Interviewer: How does a small protein grip a surface that mixes acidic patches, exposed aromatic rings and polar amides? That is the problem posed by this site on a ClbS/DfsB family four-helix bundle protein from Chloroflexota.

The target sequence is MQPNQPEYLPTKAELLERIAHGRAALEEMTGKLSDEQLTMPGKDGWTIQDHLVHLAAWESGIAALLRHESRWQAMGVQDLVRADDFDSINAKIRELHQQRTLQETRDYFRQAHLDLLAALNALSDADLLKPYTHYQPDAPRDDDANPILNWIVGNTFGHYEEHIEWISAWVGLK

The starting minibinder is MTKFEIAKKILEKYAKRSGATEDGNYWFFLNNLSSKNPTDEILRRASRWVLRMLERSGKTELLTEEEIELLERFAQ

Structure prediction before any mutation:
Amino acid sequence: MQPNQPEYLPTKAELLERIAHGRAALEEMTGKLSDEQLTMPGKDGWTIQDHLVHLAAWESGIAALLRHESRWQAMGVQDLVRADDFDSINAKIRELHQQRTLQETRDYFRQAHLDLLAALNALSDADLLKPYTHYQPDAPRDDDANPILNWIVGNTFGHYEEHIEWISAWVGLK
Amino acid sequence: MTKFEIAKKILEKYAKRSGATEDGNYWFFLNNLSSKNPTDEILRRASRWVLRMLERSGKTELLTEEEIELLERFAQ
Repeated sequence: MQPNQPEYLPTKAELLERIAHGRAALEEMTGKLSDEQLTMPGKDGWTIQDHLVHLAAWESGIAALLRHESRWQAMGVQDLVRADDFDSINAKIRELHQQRTLQETRDYFRQAHLDLLAALNALSDADLLKPYTHYQPDAPRDDDANPILNWIVGNTFGHYEEHIEWISAWVGLK
Repeated sequence: MTKFEIAKKILEKYAKRSGATEDGNYWFFLNNLSSKNPTDEILRRASRWVLRMLERSGKTELLTEEEIELLERFAQ
């Protein structure tokens, strides 16, 4: 059996459809929230604005990755990637963007997604099956041979579902 | 539960507690362990990945000793 041969991986068309569906759900949910709701800290100190910045930053990183650029550098976290400590990476992203206004956050959230879609639209179905190491210029890790589309999934609709659950729970506590 | 279902649950627990749900390796292994006919090779690779991530981060407390021993067995 050939290594890295995909099972259960979507075509580019299916991937784009699932991204659009998850994105629309997230935008509908957040679009009806007041500025007060978007900036109110939750239990862990994160605001919904912080979650939007977080999603935008990871999408910006994936867009860079698909262009054969360092996603860690694009996200401003190149100094942290060695520890495989996602909590530290995410805390740094939040810190880097803490001075953004709500409008700057909305603009970033929109632009990061457009950049991702542009980068993704430039790829074929075959390109999506190429390994992470084909794209990332940084030193590869042993486990980074898996198809790049899995990083797209995790940083789009997989990611959106996670944050939708958090946001729904937060606002439902009213 | 099958060894694949067990590995899938351990993988999900690890990813949620570590924040690794942004990692494409997690999604690759999750999807392949969830297939109709997961393979022993996928089981080994997924188990080795979690063990390596625990080693690199030093956060072995994210899983129980029993769960780690199961992964070590699966990684053979």

Designer: It has to complement the charges while fitting closely against the rings. None of these binders has been made or assayed, so every structure and binding effect is a prediction.

Interviewer: What does R56K do, in the binder's third helix?

Designer: Predicted binding is essentially unchanged, so the starting sequence remains the working design. Lysine keeps arginine's salt bridge to target D84, though it sits near the like charge of target R141. Either cation seems to serve.

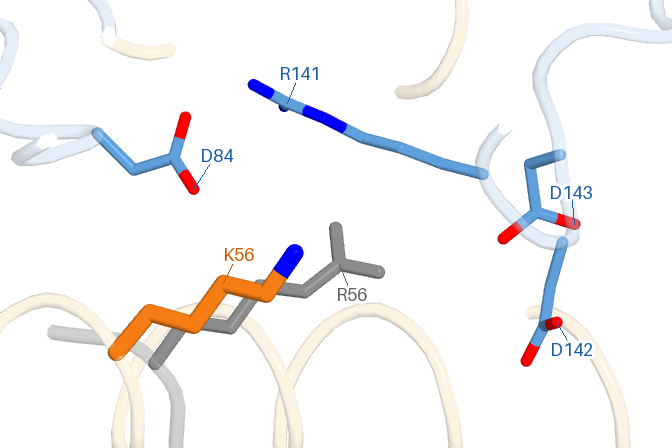
R56K near target D84 and R141, with the old side chain gray, the new one orange and target residues blue. These views use one predicted model apiece and draw its polar contacts as dashes; only those that persist from model to model count as bonds in the text.

Interviewer: And W27N, in the second helix?

Designer: Predicted affinity is far lower. Tryptophan lies across target V153, G154 and G158, where the glycines leave room for a broad ring. Asparagine only grazes that surface, and binder E22 loses hydrogen bonds to target H54 and H159.

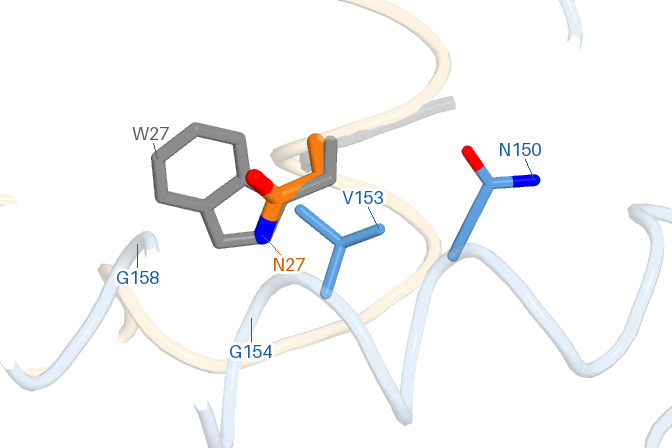
W27N beside target V153, G154 and G158.

Interviewer: What about A20V, in the loop before that helix?

Designer: It ranks worse. Both alanine and valine rest against target F86, so the contacts don't explain the drop.

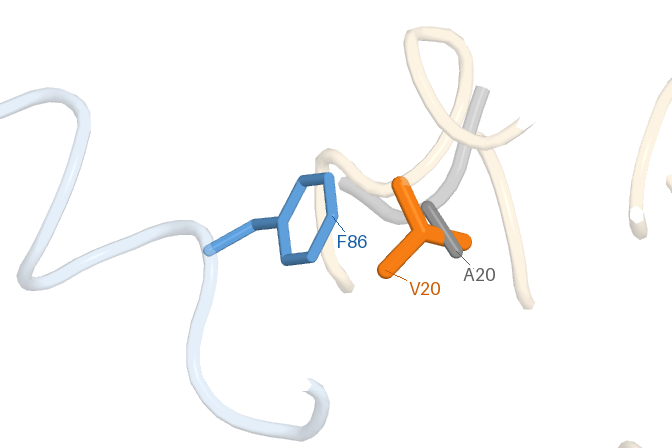
A20V beside target F86.

Interviewer: How does F28M fare?

Designer: It is predicted to weaken binding. In the second helix, phenylalanine covers target N146, P147 and N150, while methionine holds only N146. The binder shifts, and its R45 trades a hydrogen bond to N146 for a salt bridge to target D143. A flexible chain seems a poor substitute for the flat ring.

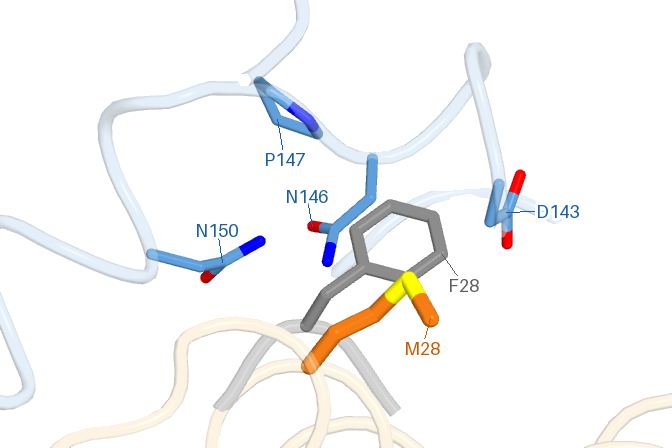
F28M near target N146, P147 and N150.

Interviewer: What comes of L62Y, in the loop after the third helix?

Designer: Predicted binding is improved, and this becomes the working design. Leucine has no lasting contact with the target, whereas tyrosine hydrogen-bonds to target D87. Binder S18 and S57 also gain backbone hydrogen bonds to target D87 and A83, respectively. Tyrosine's reach and hydroxyl plausibly secure this edge.

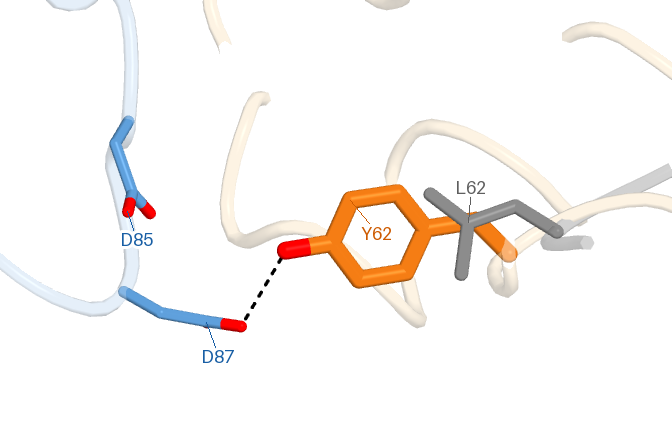
L62Y near target D85 and D87.

Interviewer: What happens with M53Y, in the third helix?

Designer: Predicted affinity is lower. Tyrosine touches target D84 and F86, as methionine does. Binder W27 gains contacts, but F28 leaves target P147 and N150, and R45 loses its bond to target N146. The rigid ring may alter how the binder sits.

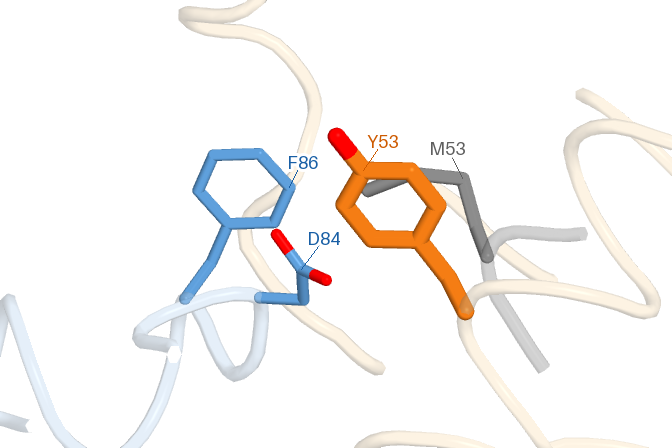
M53Y beside target D84 and F86.

Interviewer: And R56Y?

Designer: That ranks far worse. Tyrosine still touches target D84 but cannot form the salt bridge, and other contacts rearrange. Since lysine is tolerated here, positive charge is probably what matters.

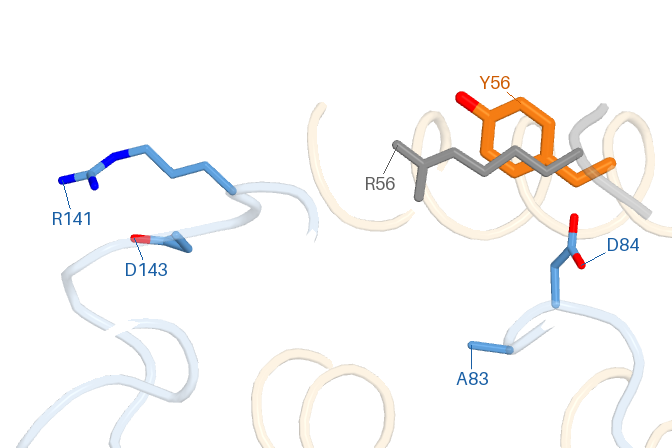
R56Y near target D84 and R141.

Interviewer: What does the trial of F28Q show?

Designer: Predicted binding is reduced. Glutamine stays against target N146 and hydrogen-bonds to N150, but gives up P147. Binder R45 also loses target N146, while W49 and R52 lose target D143. As with methionine, the ring's fit against proline appears hard to replace.

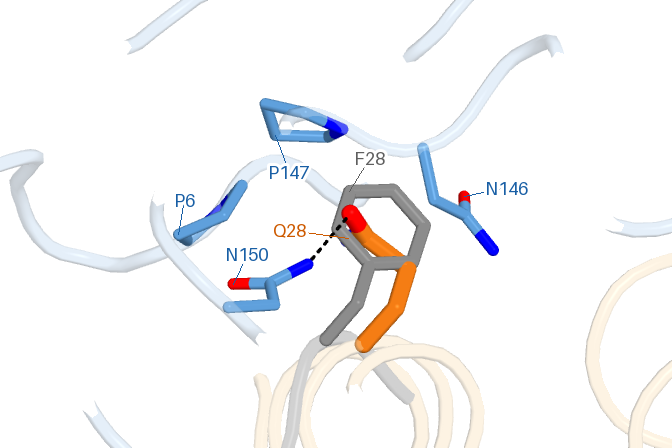
F28Q near target N146, P147 and N150.

Interviewer: What about G24R, at the start of the second helix?

Designer: It ranks far worse, and no reliable bound arrangement emerges. Glycine just brushes target N150 and W151, so there may be no space for arginine, though there are no new contacts to confirm that.

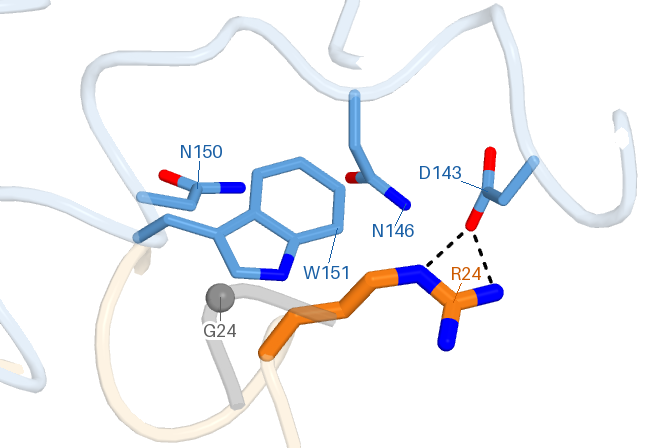
G24R near target N150 and W151.

Interviewer: How about T21F, in the neighboring loop?

Designer: Predicted affinity stays about level, and threonine is kept. Its hydrogen bond to target E162 gives way to ring contact with the same residue. Binder W27 gains a contact while S18 and S57 lose theirs, so the changes may offset each other.

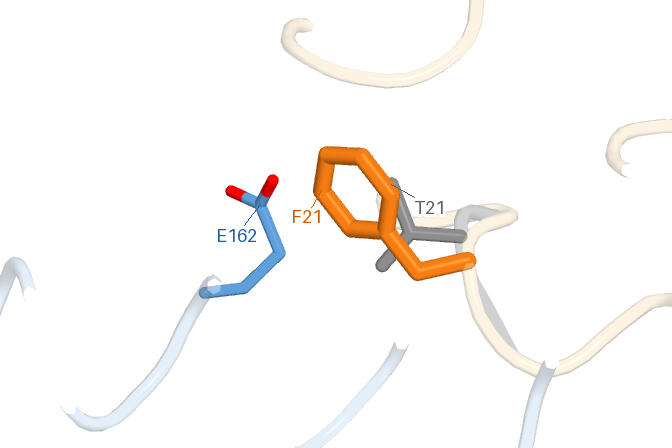
T21F beside target E162.

Interviewer: And N25L, in the second helix?

Designer: Predicted binding is sharply reduced. Asparagine nestles against target D143 and W151 and hydrogen-bonds to D144 and N146. Leucine, similar in size, touches N146 and W151 but cannot make those bonds, and binder F28 loses target P147 and N150. This spot seems to need a polar group.

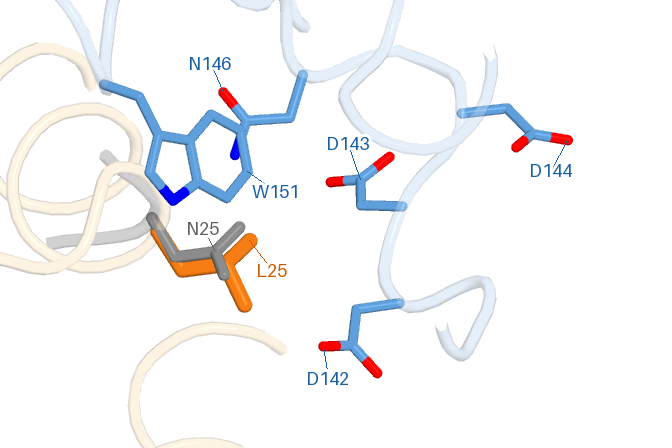
N25L among target D143, D144, N146 and W151.

Interviewer: What does G24V give?

Designer: Predicted affinity is much lower, with no dependable placement on the target. Valine is far smaller than arginine, so even modest bulk may crowd target N150 and W151. The backbone might also need glycine's flexibility.

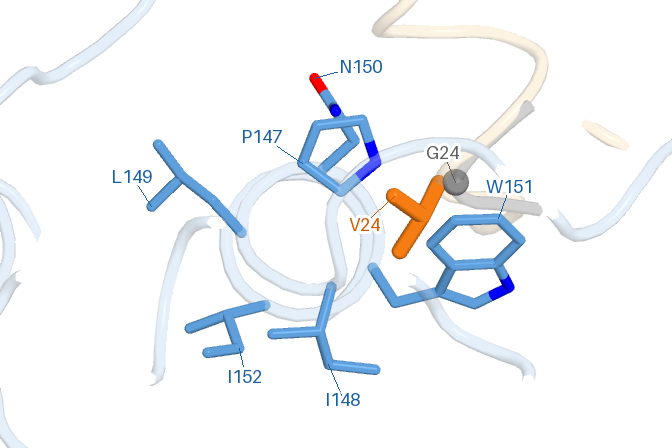
G24V laid onto the earlier design's pose, near target N150 and W151.

Interviewer: What about E22H, back in the loop?

Designer: Predicted binding is about the same, so it is not adopted. Glutamate hydrogen-bonds to target H54 and H159 and leans on W58 and H159. Histidine drops those bonds and lies against W58 and F86, keeping the backbone bond to target N155. Glutamate's side-chain bonds therefore look dispensable.

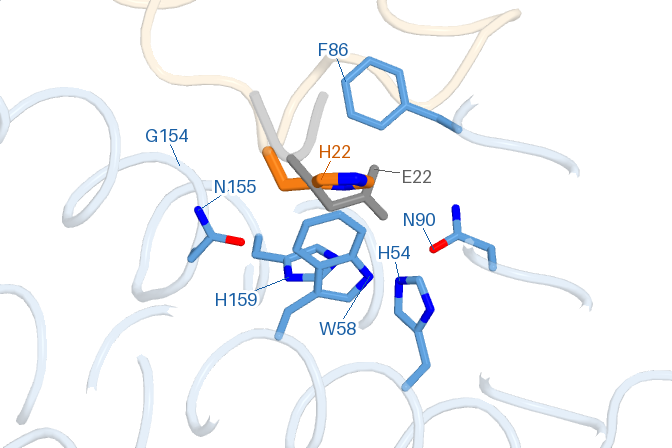
E22H among target H54, W58, F86 and H159.

Interviewer: And E22V?

Designer: It is predicted to strengthen binding, and joins Y62 in the working design. Valine also gives up the side-chain hydrogen bonds, but fits against target W58, F86 and H159 together, with the backbone bond to N155 intact. Binder K59 gains a salt bridge to target D87. A compact nonpolar group probably suits this ring-lined pocket, since burying a carboxylate means stripping away water.

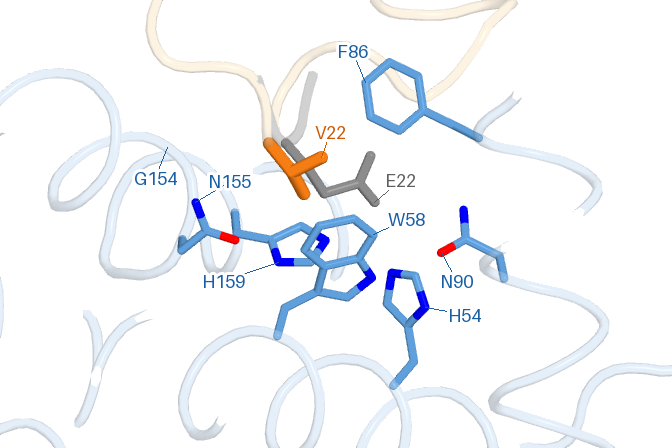
E22V among target W58, F86, N155 and H159.

Interviewer: How does N25Q compare?

Designer: It ranks about equally, and asparagine stays. The longer amide keeps the hydrogen bond to target N146, though it no longer rests against D143 and W151. Set beside leucine, this suggests that hydrogen bonding matters more than exact length.

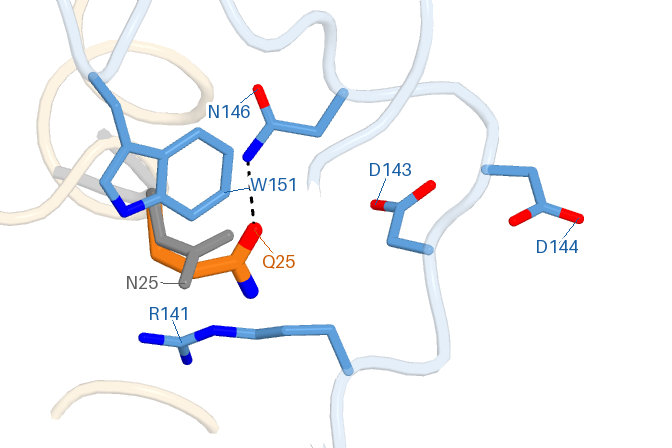
N25Q near target D143, N146 and W151.

Interviewer: What about R52I, in the third helix?

Designer: Predicted binding is effectively unchanged, and arginine is retained. The salt bridge to target D143 disappears, and isoleucine makes no lasting contact. That pairing seems to add little, perhaps because binder R45 also serves D143.

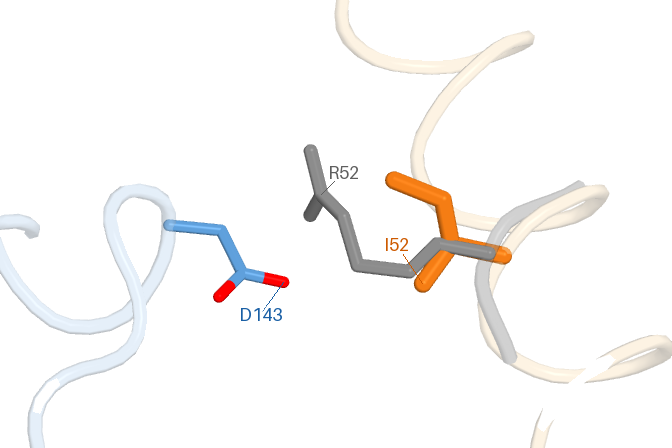
R52I near target D143.

Interviewer: What is the effect of V22Q?

Designer: Predicted affinity is lower. Glutamine keeps valine's contacts with target W58, F86 and H159 and the backbone bond to N155, but binder K59 loses its salt bridge to target D87. Burying a polar amide among these rings may be less favorable than burying valine.

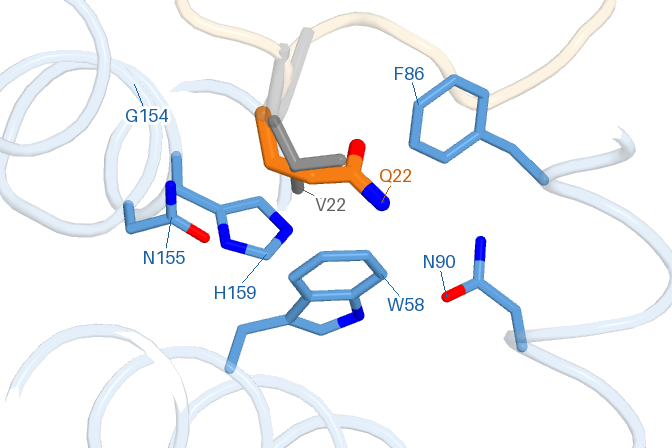
V22Q among target W58, F86 and H159.

Interviewer: And G24N?

Designer: It is predicted to weaken binding greatly, again without a trustworthy bound structure. Charged, nonpolar and neutral polar replacements all fare alike, which points to limited room beside target N150 and W151, or to a backbone shape that needs glycine.

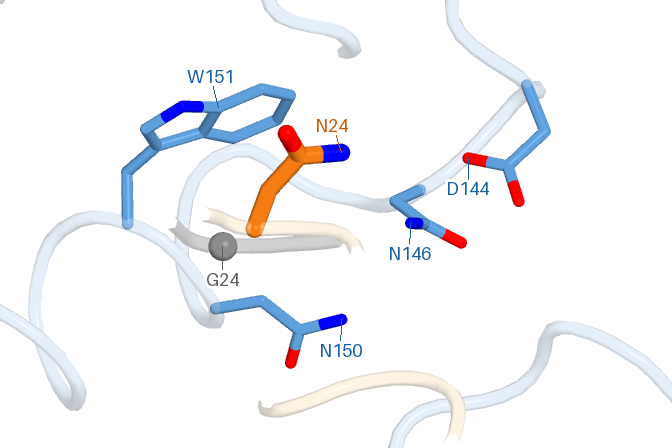
G24N near target N146, N150 and W151.

Interviewer: Which design ranks best overall?

Designer: The one carrying L62Y and E22V. It ranks far better than the start, and its interface is predicted with confidence.

Its sequence is MTKFEIAKKILEKYAKRSGATVDGNYWFFLNNLSSKNPTDEILRRASRWVLRMLERSGKTEYLTEEEIELLERFAQ

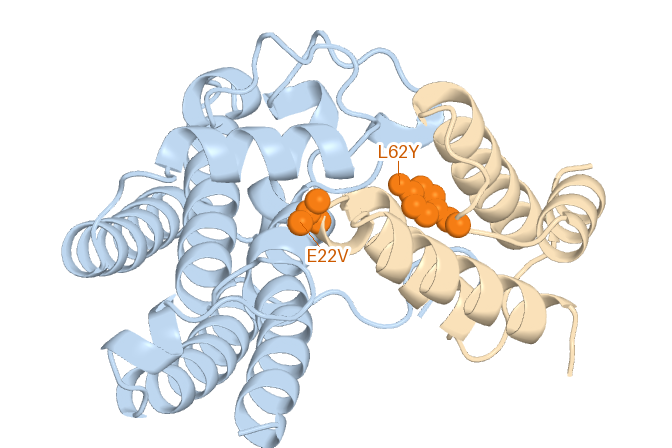
The final complex, with the target pale blue, the binder pale orange and side chains that differ from the start as orange spheres.

Interviewer: So what does this target want from a binder?

Designer: The predictions favor a closely fitted loop and second helix. That means a compact nonpolar residue at binder position 22 among target W58, F86 and H159, glycine at 24, and an amide at 25 to bond with target N146. Broad rings belong at 27, over target V153 and the nearby glycines, and at 28, against target P147. Along the acidic edge, they favor a cation at 56 for target D84 and tyrosine at 62 for target D87. Binder positions 21 and 52 look more forgiving.

They disfavor adding a side chain at 24, removing the rings at 27 or 28, losing polarity at 25 or charge at 56, and placing valine at 20 or tyrosine at 53.